# Substitutions in a minibinder against a Trichoplax C2 Aida-type protein

The target is a C2 Aida-type domain-containing protein from Trichoplax, possibly just one domain of it.

Target sequence: MDNGTKLHLSSSSGHHLYVCILKIQVKNATQIVDPYITVSLKDRQGMDLCDIQNTPIATIKEGNEIYFNNNIAIPIPLTKVPKDAAIFFELKHFKVKKKSTSIKCFAFLEENQMKEGHVCTELYKKPVDYKRRKLSLLTSQPVFLHLDLAIV

Starting minibinder: NAARRYGRRFLRNMRQSFEREADFRQFARIFEEVLETEIVKHAGSGMSAEALVQRVWRKAMKIFILEEEAQ

Predicted starting complex, target first:
Amino acid sequence: MDNGTKLHLSSSSGHHLYVCILKIQVKNATQIVDPYITVSLKDRQGMDLCDIQNTPIATIKEGNEIYFNNNIAIPIPLTKVPKDAAIFFELKHFKVKKKSTSIKCFAFLEENQMKEGHVCTELYKKPVDYKRRKLSLLTSQPVFLHLDLAIV
Amino acid sequence: NAARRYGRRFLRNMRQSFEREADFRQFARIFEEVLETEIVKHAGSGMSAEALVQRVWRKAMKIFILEEEAQ
Repeated sequence: MDNGTKLHLSSSSGHHLYVCILKIQVKNATQIVDPYITVSLKDRQGMDLCDIQNTPIATIKEGNEIYFNNNIAIPIPLTKVPKDAAIFFELKHFKVKKKSTSIKCFAFLEENQMKEGHVCTELYKKPVDYKRRKLSLLTSQPVFLHLDLAIV
Repeated sequence: NAARRYGRRFLRNMRQSFEREADFRQFARIFEEVLETEIVKHAGSGMSAEALVQRVWRKAMKIFILEEEAQ
């Protein structure tokens, strides 16, 4: 089982999306313990289309920003990604008092946004809603998950 | 040059994305070559270091993946 980042995929069945997770803007970033992002590709019903992936724990935290600079390869070709599917990005951290990992917030990138270039996605309060019906912004401030996308 | 400094730091931080050191070294070689080309190409354009390095990353990923497939 491999929860790490995979950068090379076969192109025999079409082009793949590669995502560089640049940074996430969250209040009091330097106080967040062992932050990492779980990446999943969900269909319209919230079912996984491929194995989930986790970033390494980020070590660079400055002010209200956590820097990842981590590459994620989406292992199915774009032609096989269903309409209304989305990639979910769940920021997780260690809660010292509870001695457990918890989700802090989440973002998503819908199929129609899977295009080359820089994209910023809004951050939403837990619990994660894979069907995207009851979304509540994490904050009224303009904070985002920053991604850069390549299609190869 | 600010883009060169930013690009090298970006690349350094990306080591964790590569399981094997040899793959990182191949990607890094491509990245640095593309970085120098893009710096010259966009000289005087007003493009930020971040935007330029994102373009470099996209191009370097494409070259890296295509070279791996050719082998």

All structures and binding effects described here were computed, and none was measured.

## Step 1: Q54I

Q54I, in the binder's third helix, lowered predicted affinity. Isoleucine kept the glutamine's contacts with target L22 and D148 but lost both the contact and the hydrogen bond with H118. Binder R58 also loosened against target D148 and L149, suggesting that a branched side chain fitted poorly here.

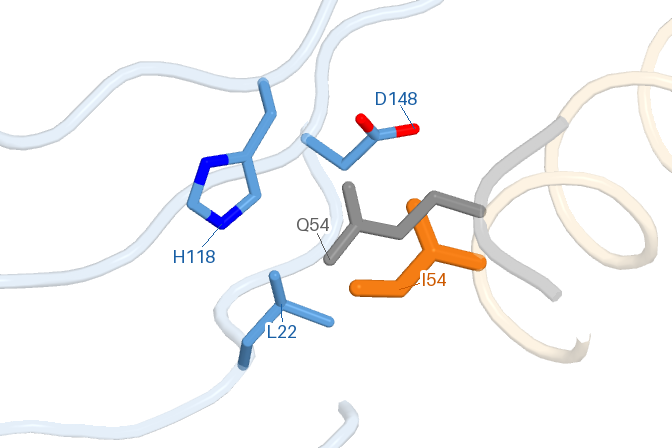
Q54I beside target L22, H118 and D148, with the old side chain gray, the new one orange and target residues blue. Dashes in these pictures mark polar contacts in a single prediction; the text goes by what most predictions agree on, which may be fewer bonds.

## Step 2: K62V

Predicted affinity fell sharply with K62V. This third-helix lysine had formed a salt bridge with target E116 and rested against V152. The variant could not be docked reliably, perhaps because valine is short and uncharged.

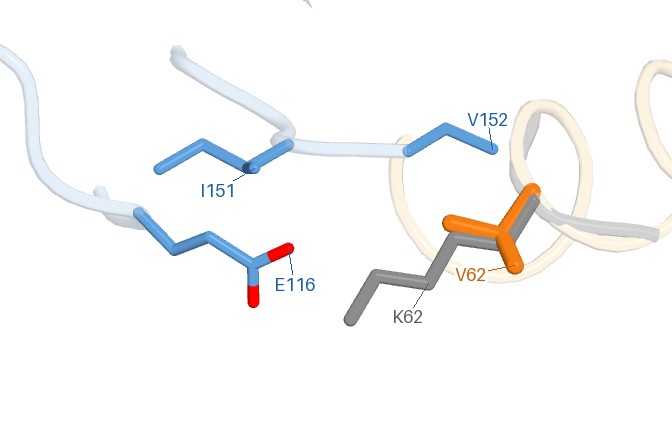
K62V overlaid on the earlier pose, with target E116, I151 and V152.

## Step 3: K62Y

K62Y was predicted to impair binding severely, and its placement on the target was uncertain. Tyrosine offers more bulk than valine but cannot form a salt bridge with target E116 either, which pointed to the lysine's charge.

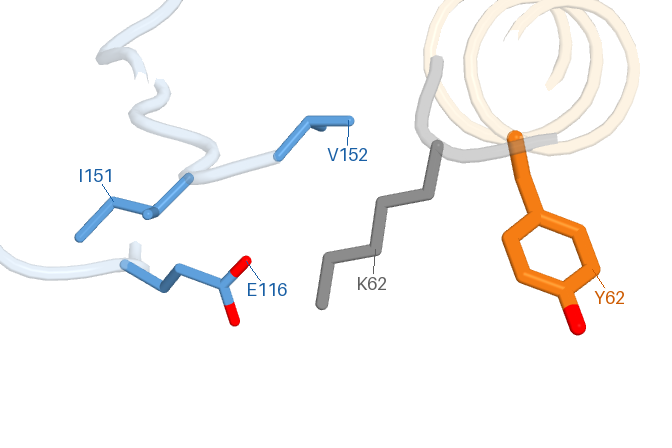
K62Y with target E116, I151 and V152.

## Step 4: H42Y, W57Y and E68I

Together, H42Y, W57Y and E68I gave much lower predicted affinity and no dependable pose. Binder H42, in the second helix, had no stable target contact, and E68 touched only target H8. Binder W57, however, lay across the target's strands at Y18, V19, C20, D148, L149 and A150 and hydrogen-bonded to N71. Shrinking that ring was the likeliest cause, though it was not tested alone.

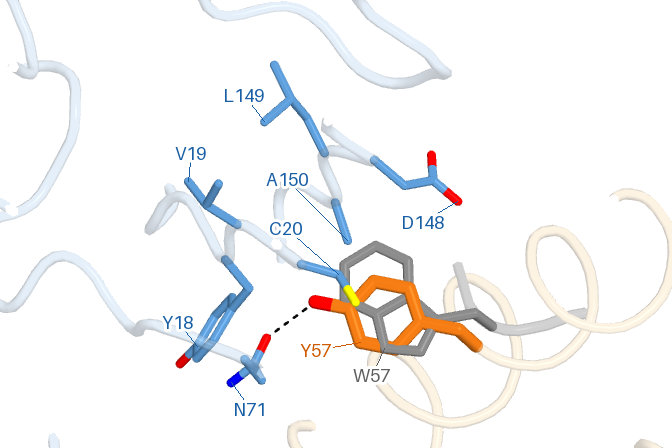
W57Y among target Y18, V19, C20, N71, D148, L149 and A150.

## Step 5: R58Q

R58Q cut predicted affinity steeply. The third-helix arginine had stretched along target G117, L149 and A150 and formed a salt bridge with D148. Glutamine managed only a hydrogen bond to the L149 backbone, apparently a poor trade for arginine's length and charge.

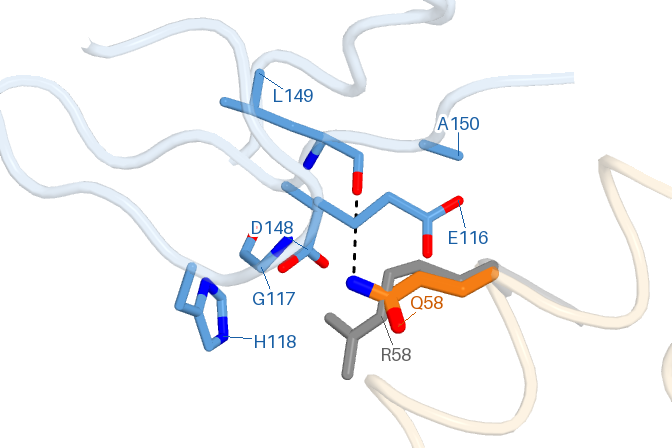
R58Q with target E116, G117, H118, D148, L149 and A150.

## Step 6: M61H

With M61H, predicted affinity was far lower. The methionine, a helical turn beyond binder W57, had leaned on target Y18. No reliable complex emerged, possibly because a rigid, polar ring cannot mold itself to that aromatic surface as methionine can.

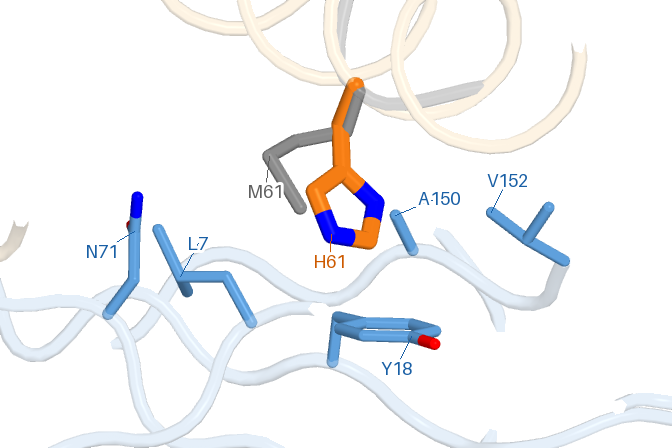
M61H overlaid on the earlier pose, with target L7, Y18, N71, A150 and V152.

## Step 7: M14Q, S17K and W57Y

The combination of M14Q, S17K and W57Y was predicted to impair binding greatly and left the pose unresolved. All three original residues had touched target N71, M14 and S17 from the first helix and W57 from the third. The serine also hydrogen-bonded to target N70 and the N71 backbone. Any of these changes could have disrupted that cluster.

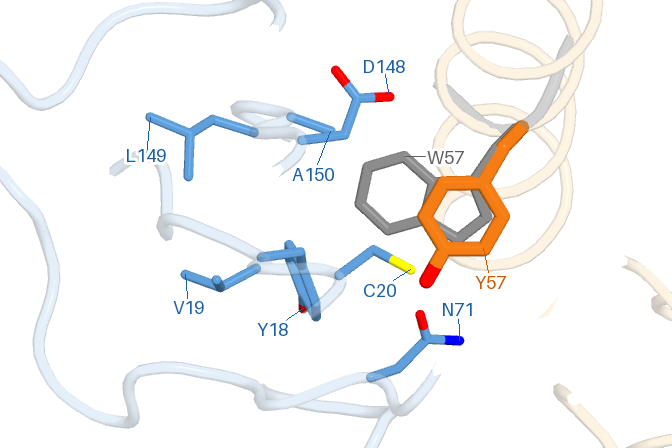
W57Y overlaid on the earlier pose, with target Y18, V19, C20, N71, D148, L149 and A150.

## Step 8: I65L

Predicted affinity was lower after I65L. Leucine met target Y18 and V152 just as isoleucine had, but binder F10 lost touch with target L22, and binder R58 with G117 and L149. The different branching may have shifted how the third helix sat.

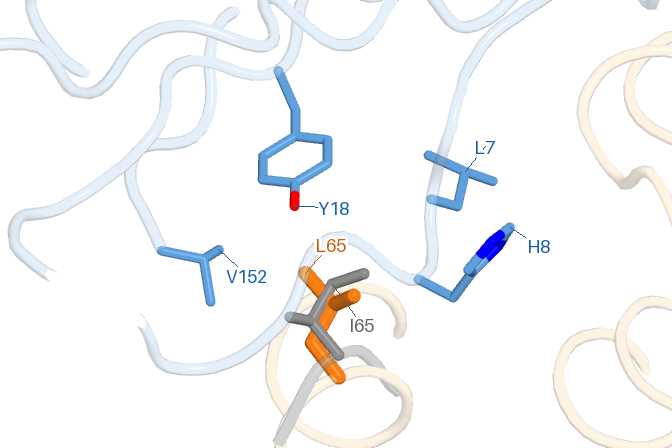
I65L with target L7, H8, Y18 and V152.

## Step 9: L66R

L66R was predicted to improve binding, and the variant became the current lead. Neither residue held a lasting target contact from this spot late in the third helix, so contacts do not explain the gain.

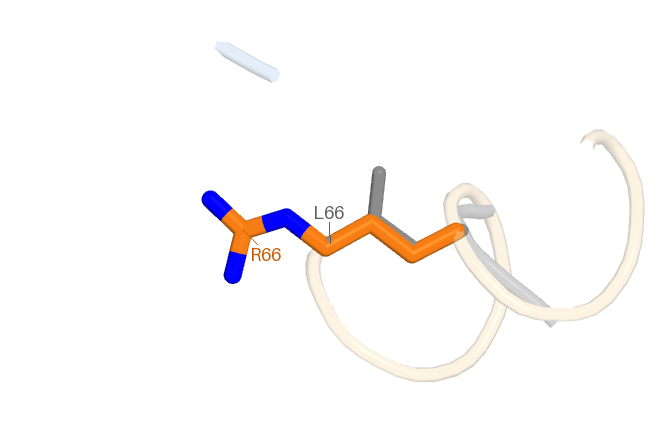
L66R, with no target residue close enough to draw.

## Step 10: Q16K, Q54G and E68V

Adding Q16K, Q54G and E68V raised predicted affinity, and all three joined L66R in the current lead. In the first helix, lysine lay against target P56 as glutamine had. Glycine gave up the hydrogen bond to target H118 and only grazed D148, while valine dropped a faint contact with H8. Binder S17 also lost its hydrogen bond to target N70.

These contacts do not account for the improvement, and no single substitution can be credited. The bond to H118 was evidently dispensable in this combination.

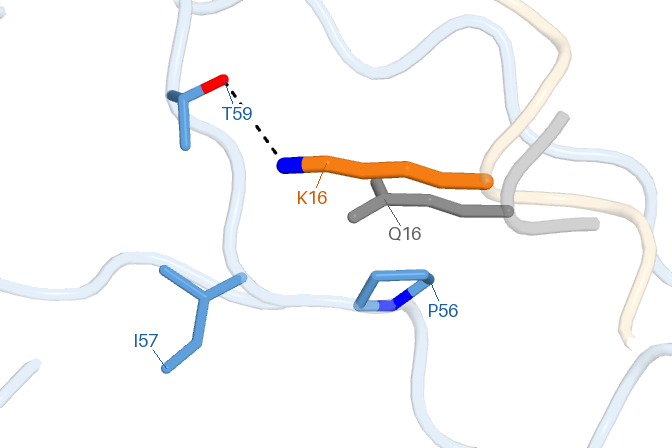
Q16K with target P56, I57 and T59.

## Step 11: E19Y, G54N and R66F

Predicted affinity dropped far below the current lead with E19Y, G54N and R66F, and no trustworthy pose was found. Binder E19, in the loop after the first helix, had no consistent contact, while G54 and R66 merely brushed target D148 and V152, respectively. Such slight contacts leave the loss unexplained.

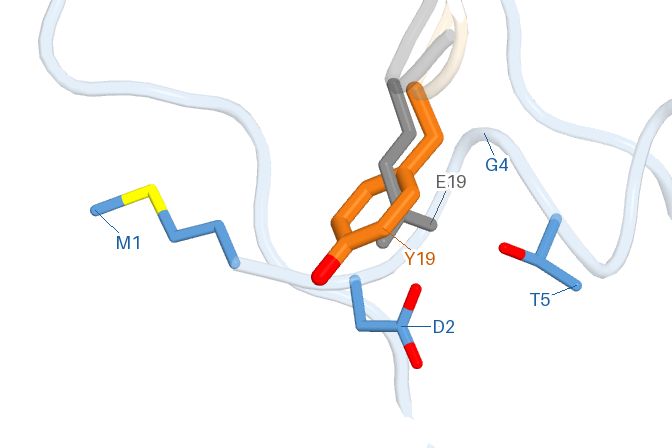
E19Y overlaid on the earlier pose, with target M1, D2, G4 and T5.

## Step 12: F18Y

F18Y, in the same binder loop, was predicted to impair binding. The phenylalanine had only skimmed target N71, whereas the tyrosine hydrogen-bonded to it. Binder S17 regained its hydrogen bond to target N70 but nestled less closely against it, and binder R58 lost contact with target L149. The new bond may have come at the expense of fit nearby.

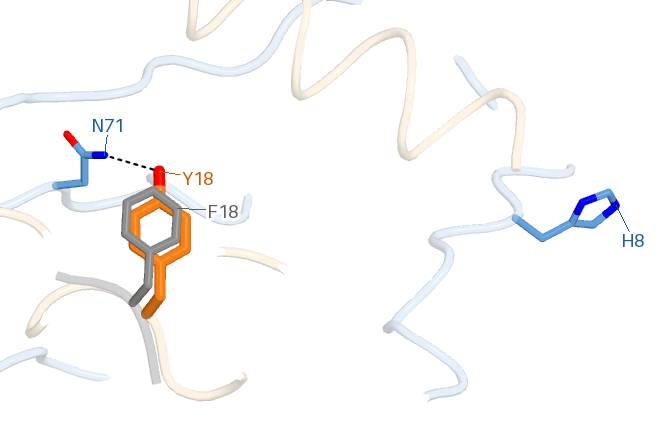
F18Y with target H8 and N71.

## Step 13: S17T, R58I and M61A

S17T, R58I and M61A brought a large fall in predicted affinity, with no settled binding mode. Threonine added bulk beside target N70 and N71, isoleucine removed the charge that paired with D148, and alanine shortened the side chain that had reached Y18 and N71. Their separate effects could not be resolved.

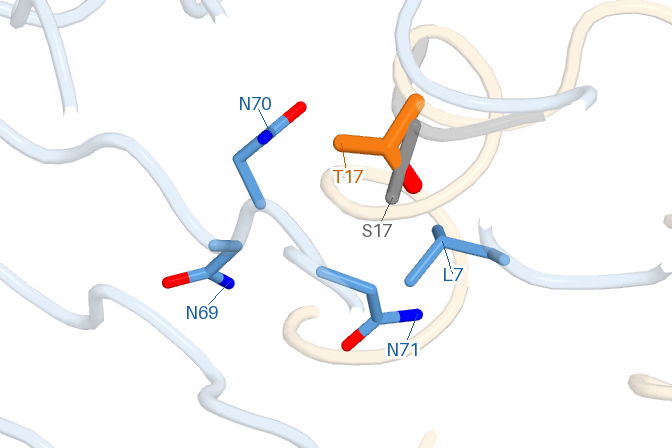
S17T overlaid on the earlier pose, with target L7, N69, N70 and N71.

## Step 14: R58Y

On its own, R58Y was predicted to weaken binding greatly, and the binder could not be placed with confidence. Like glutamine and isoleucine, tyrosine cannot form the salt bridge to target D148, so size alone seemed unable to replace arginine.

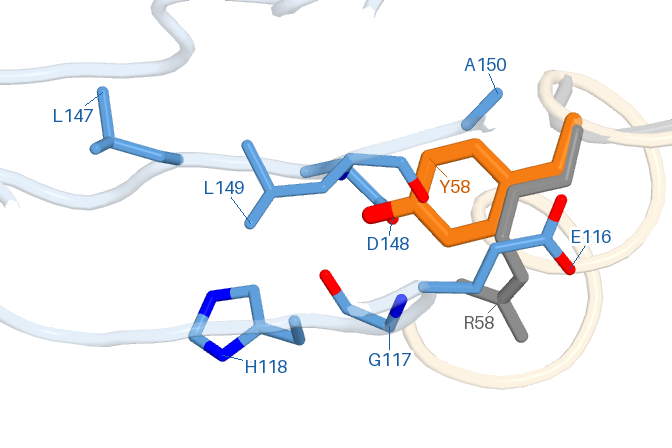
R58Y overlaid on the earlier pose, with target E116, G117, H118, L147, D148, L149 and A150.

## Step 15: S17A

Predicted affinity was much lower for S17A. Alanine still touched target N70 and gained a backbone-to-backbone hydrogen bond with L7, but lost the serine's contact with N71 and the hydrogen bond to its backbone. That small hydroxyl probably helped anchor the end of the first helix.

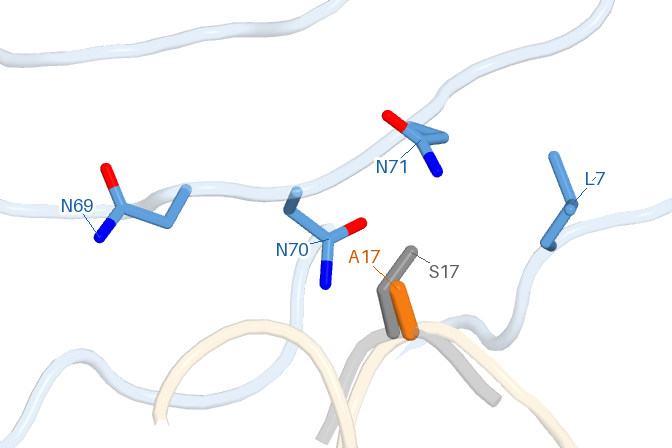
S17A with target L7, N69, N70 and N71.

## Step 16: D23T

D23T reduced predicted affinity. Neither side chain engaged the target consistently, so the contacts offer no explanation. Aspartate often stabilizes the start of a helix, and it may have done so for the binder's second.

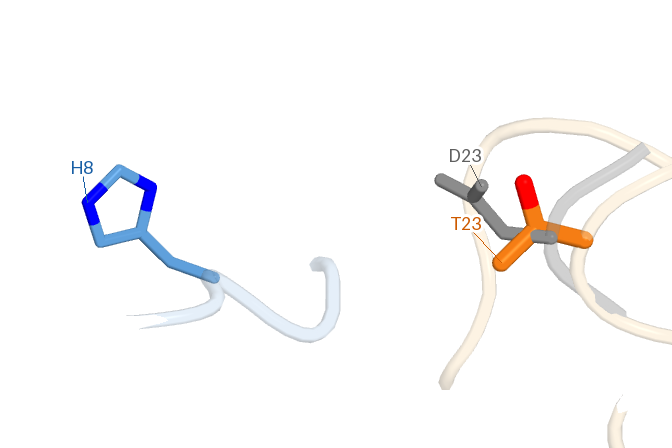
D23T with target H8.

## Step 17: S17R, F18Y and V68I

Combining S17R, F18Y and V68I left predicted affinity lower than that of the current lead. Arginine kept a hydrogen bond to the target's N71 backbone and added others to N70 and the T5, L7 and N54 backbones. The new tyrosine met target L7, and position 68 stayed out of contact. Binder W57, however, lost its hydrogen bond to target N71, so gains at the rim may have disturbed the center.

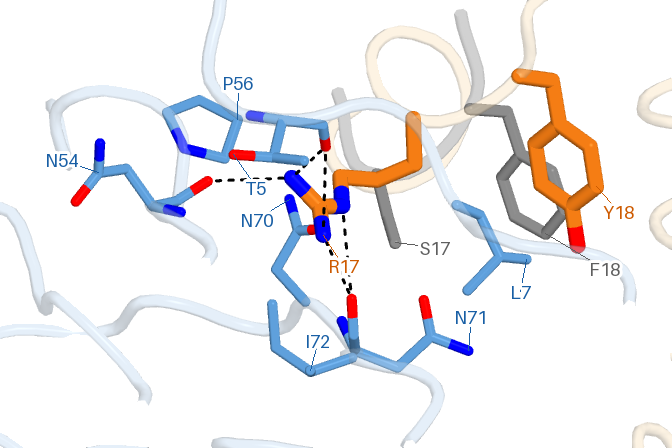
S17R and F18Y with target T5, L7, N54, P56, N70, N71 and I72.

## Step 18: K62Y

Made in the current lead, K62Y lowered predicted affinity sharply. Tyrosine preserved the contact with target V152 but not the salt bridge to E116, supporting the inference that charge mattered here.

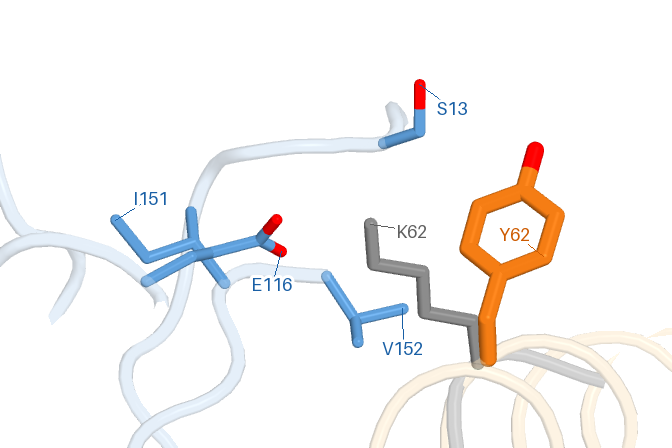
K62Y with target S13, E116, I151 and V152.

## Step 19: M14Y, D23G and M61N

M14Y, D23G and M61N were predicted to impair binding heavily and gave no credible pose. Both methionines had touched target N71, and M61 also touched target Y18, while binder D23 had no regular contact. Losing those flexible, nonpolar side chains may have spoiled the fit, and glycine could have loosened the second helix.

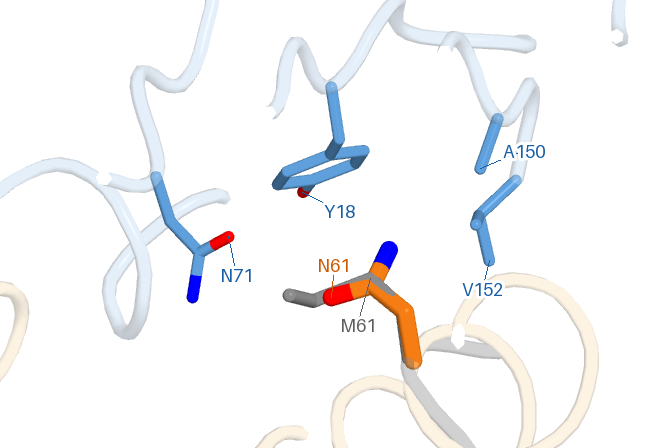
M61N overlaid on the earlier pose, with target Y18, N71, A150 and V152.

## The final design

The best design came from step 10 and carried Q16K, Q54G, L66R and E68V. Its predicted affinity was far higher than the starting design's, and its interface was modelled with confidence.

Final sequence: NAARRYGRRFLRNMRKSFEREADFRQFARIFEEVLETEIVKHAGSGMSAEALVGRVWRKAMKIFIREVEAQ

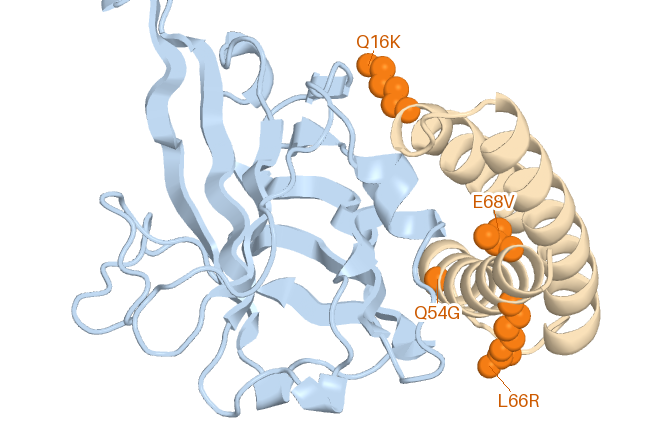
The final complex, with the target pale blue, the binder pale orange and side chains that differ from the start as orange spheres.

## What this target wants from a binder

The predictions favor a third helix with tryptophan at 57, spread over the target's strands and hydrogen-bonded to N71, although W57 was only replaced alongside other changes. They favor long, positive side chains at binder R58 and K62, facing target D148 and E116, and nonpolar M61 and I65 against target Y18.

In the first helix, they favor serine at 17, bonded to the target's N71 backbone. Binder F10 covered target C20 and L22, N13 met I60 and N69, M14 met N71 and K16 met P56, but none of these was tested alone.

The predictions argue against removing either salt bridge, placing a polar residue at 61, trimming S17 to alanine, or making the seemingly mild swaps F18Y and I65L. The gains came at lightly engaged positions, with the central residues left intact.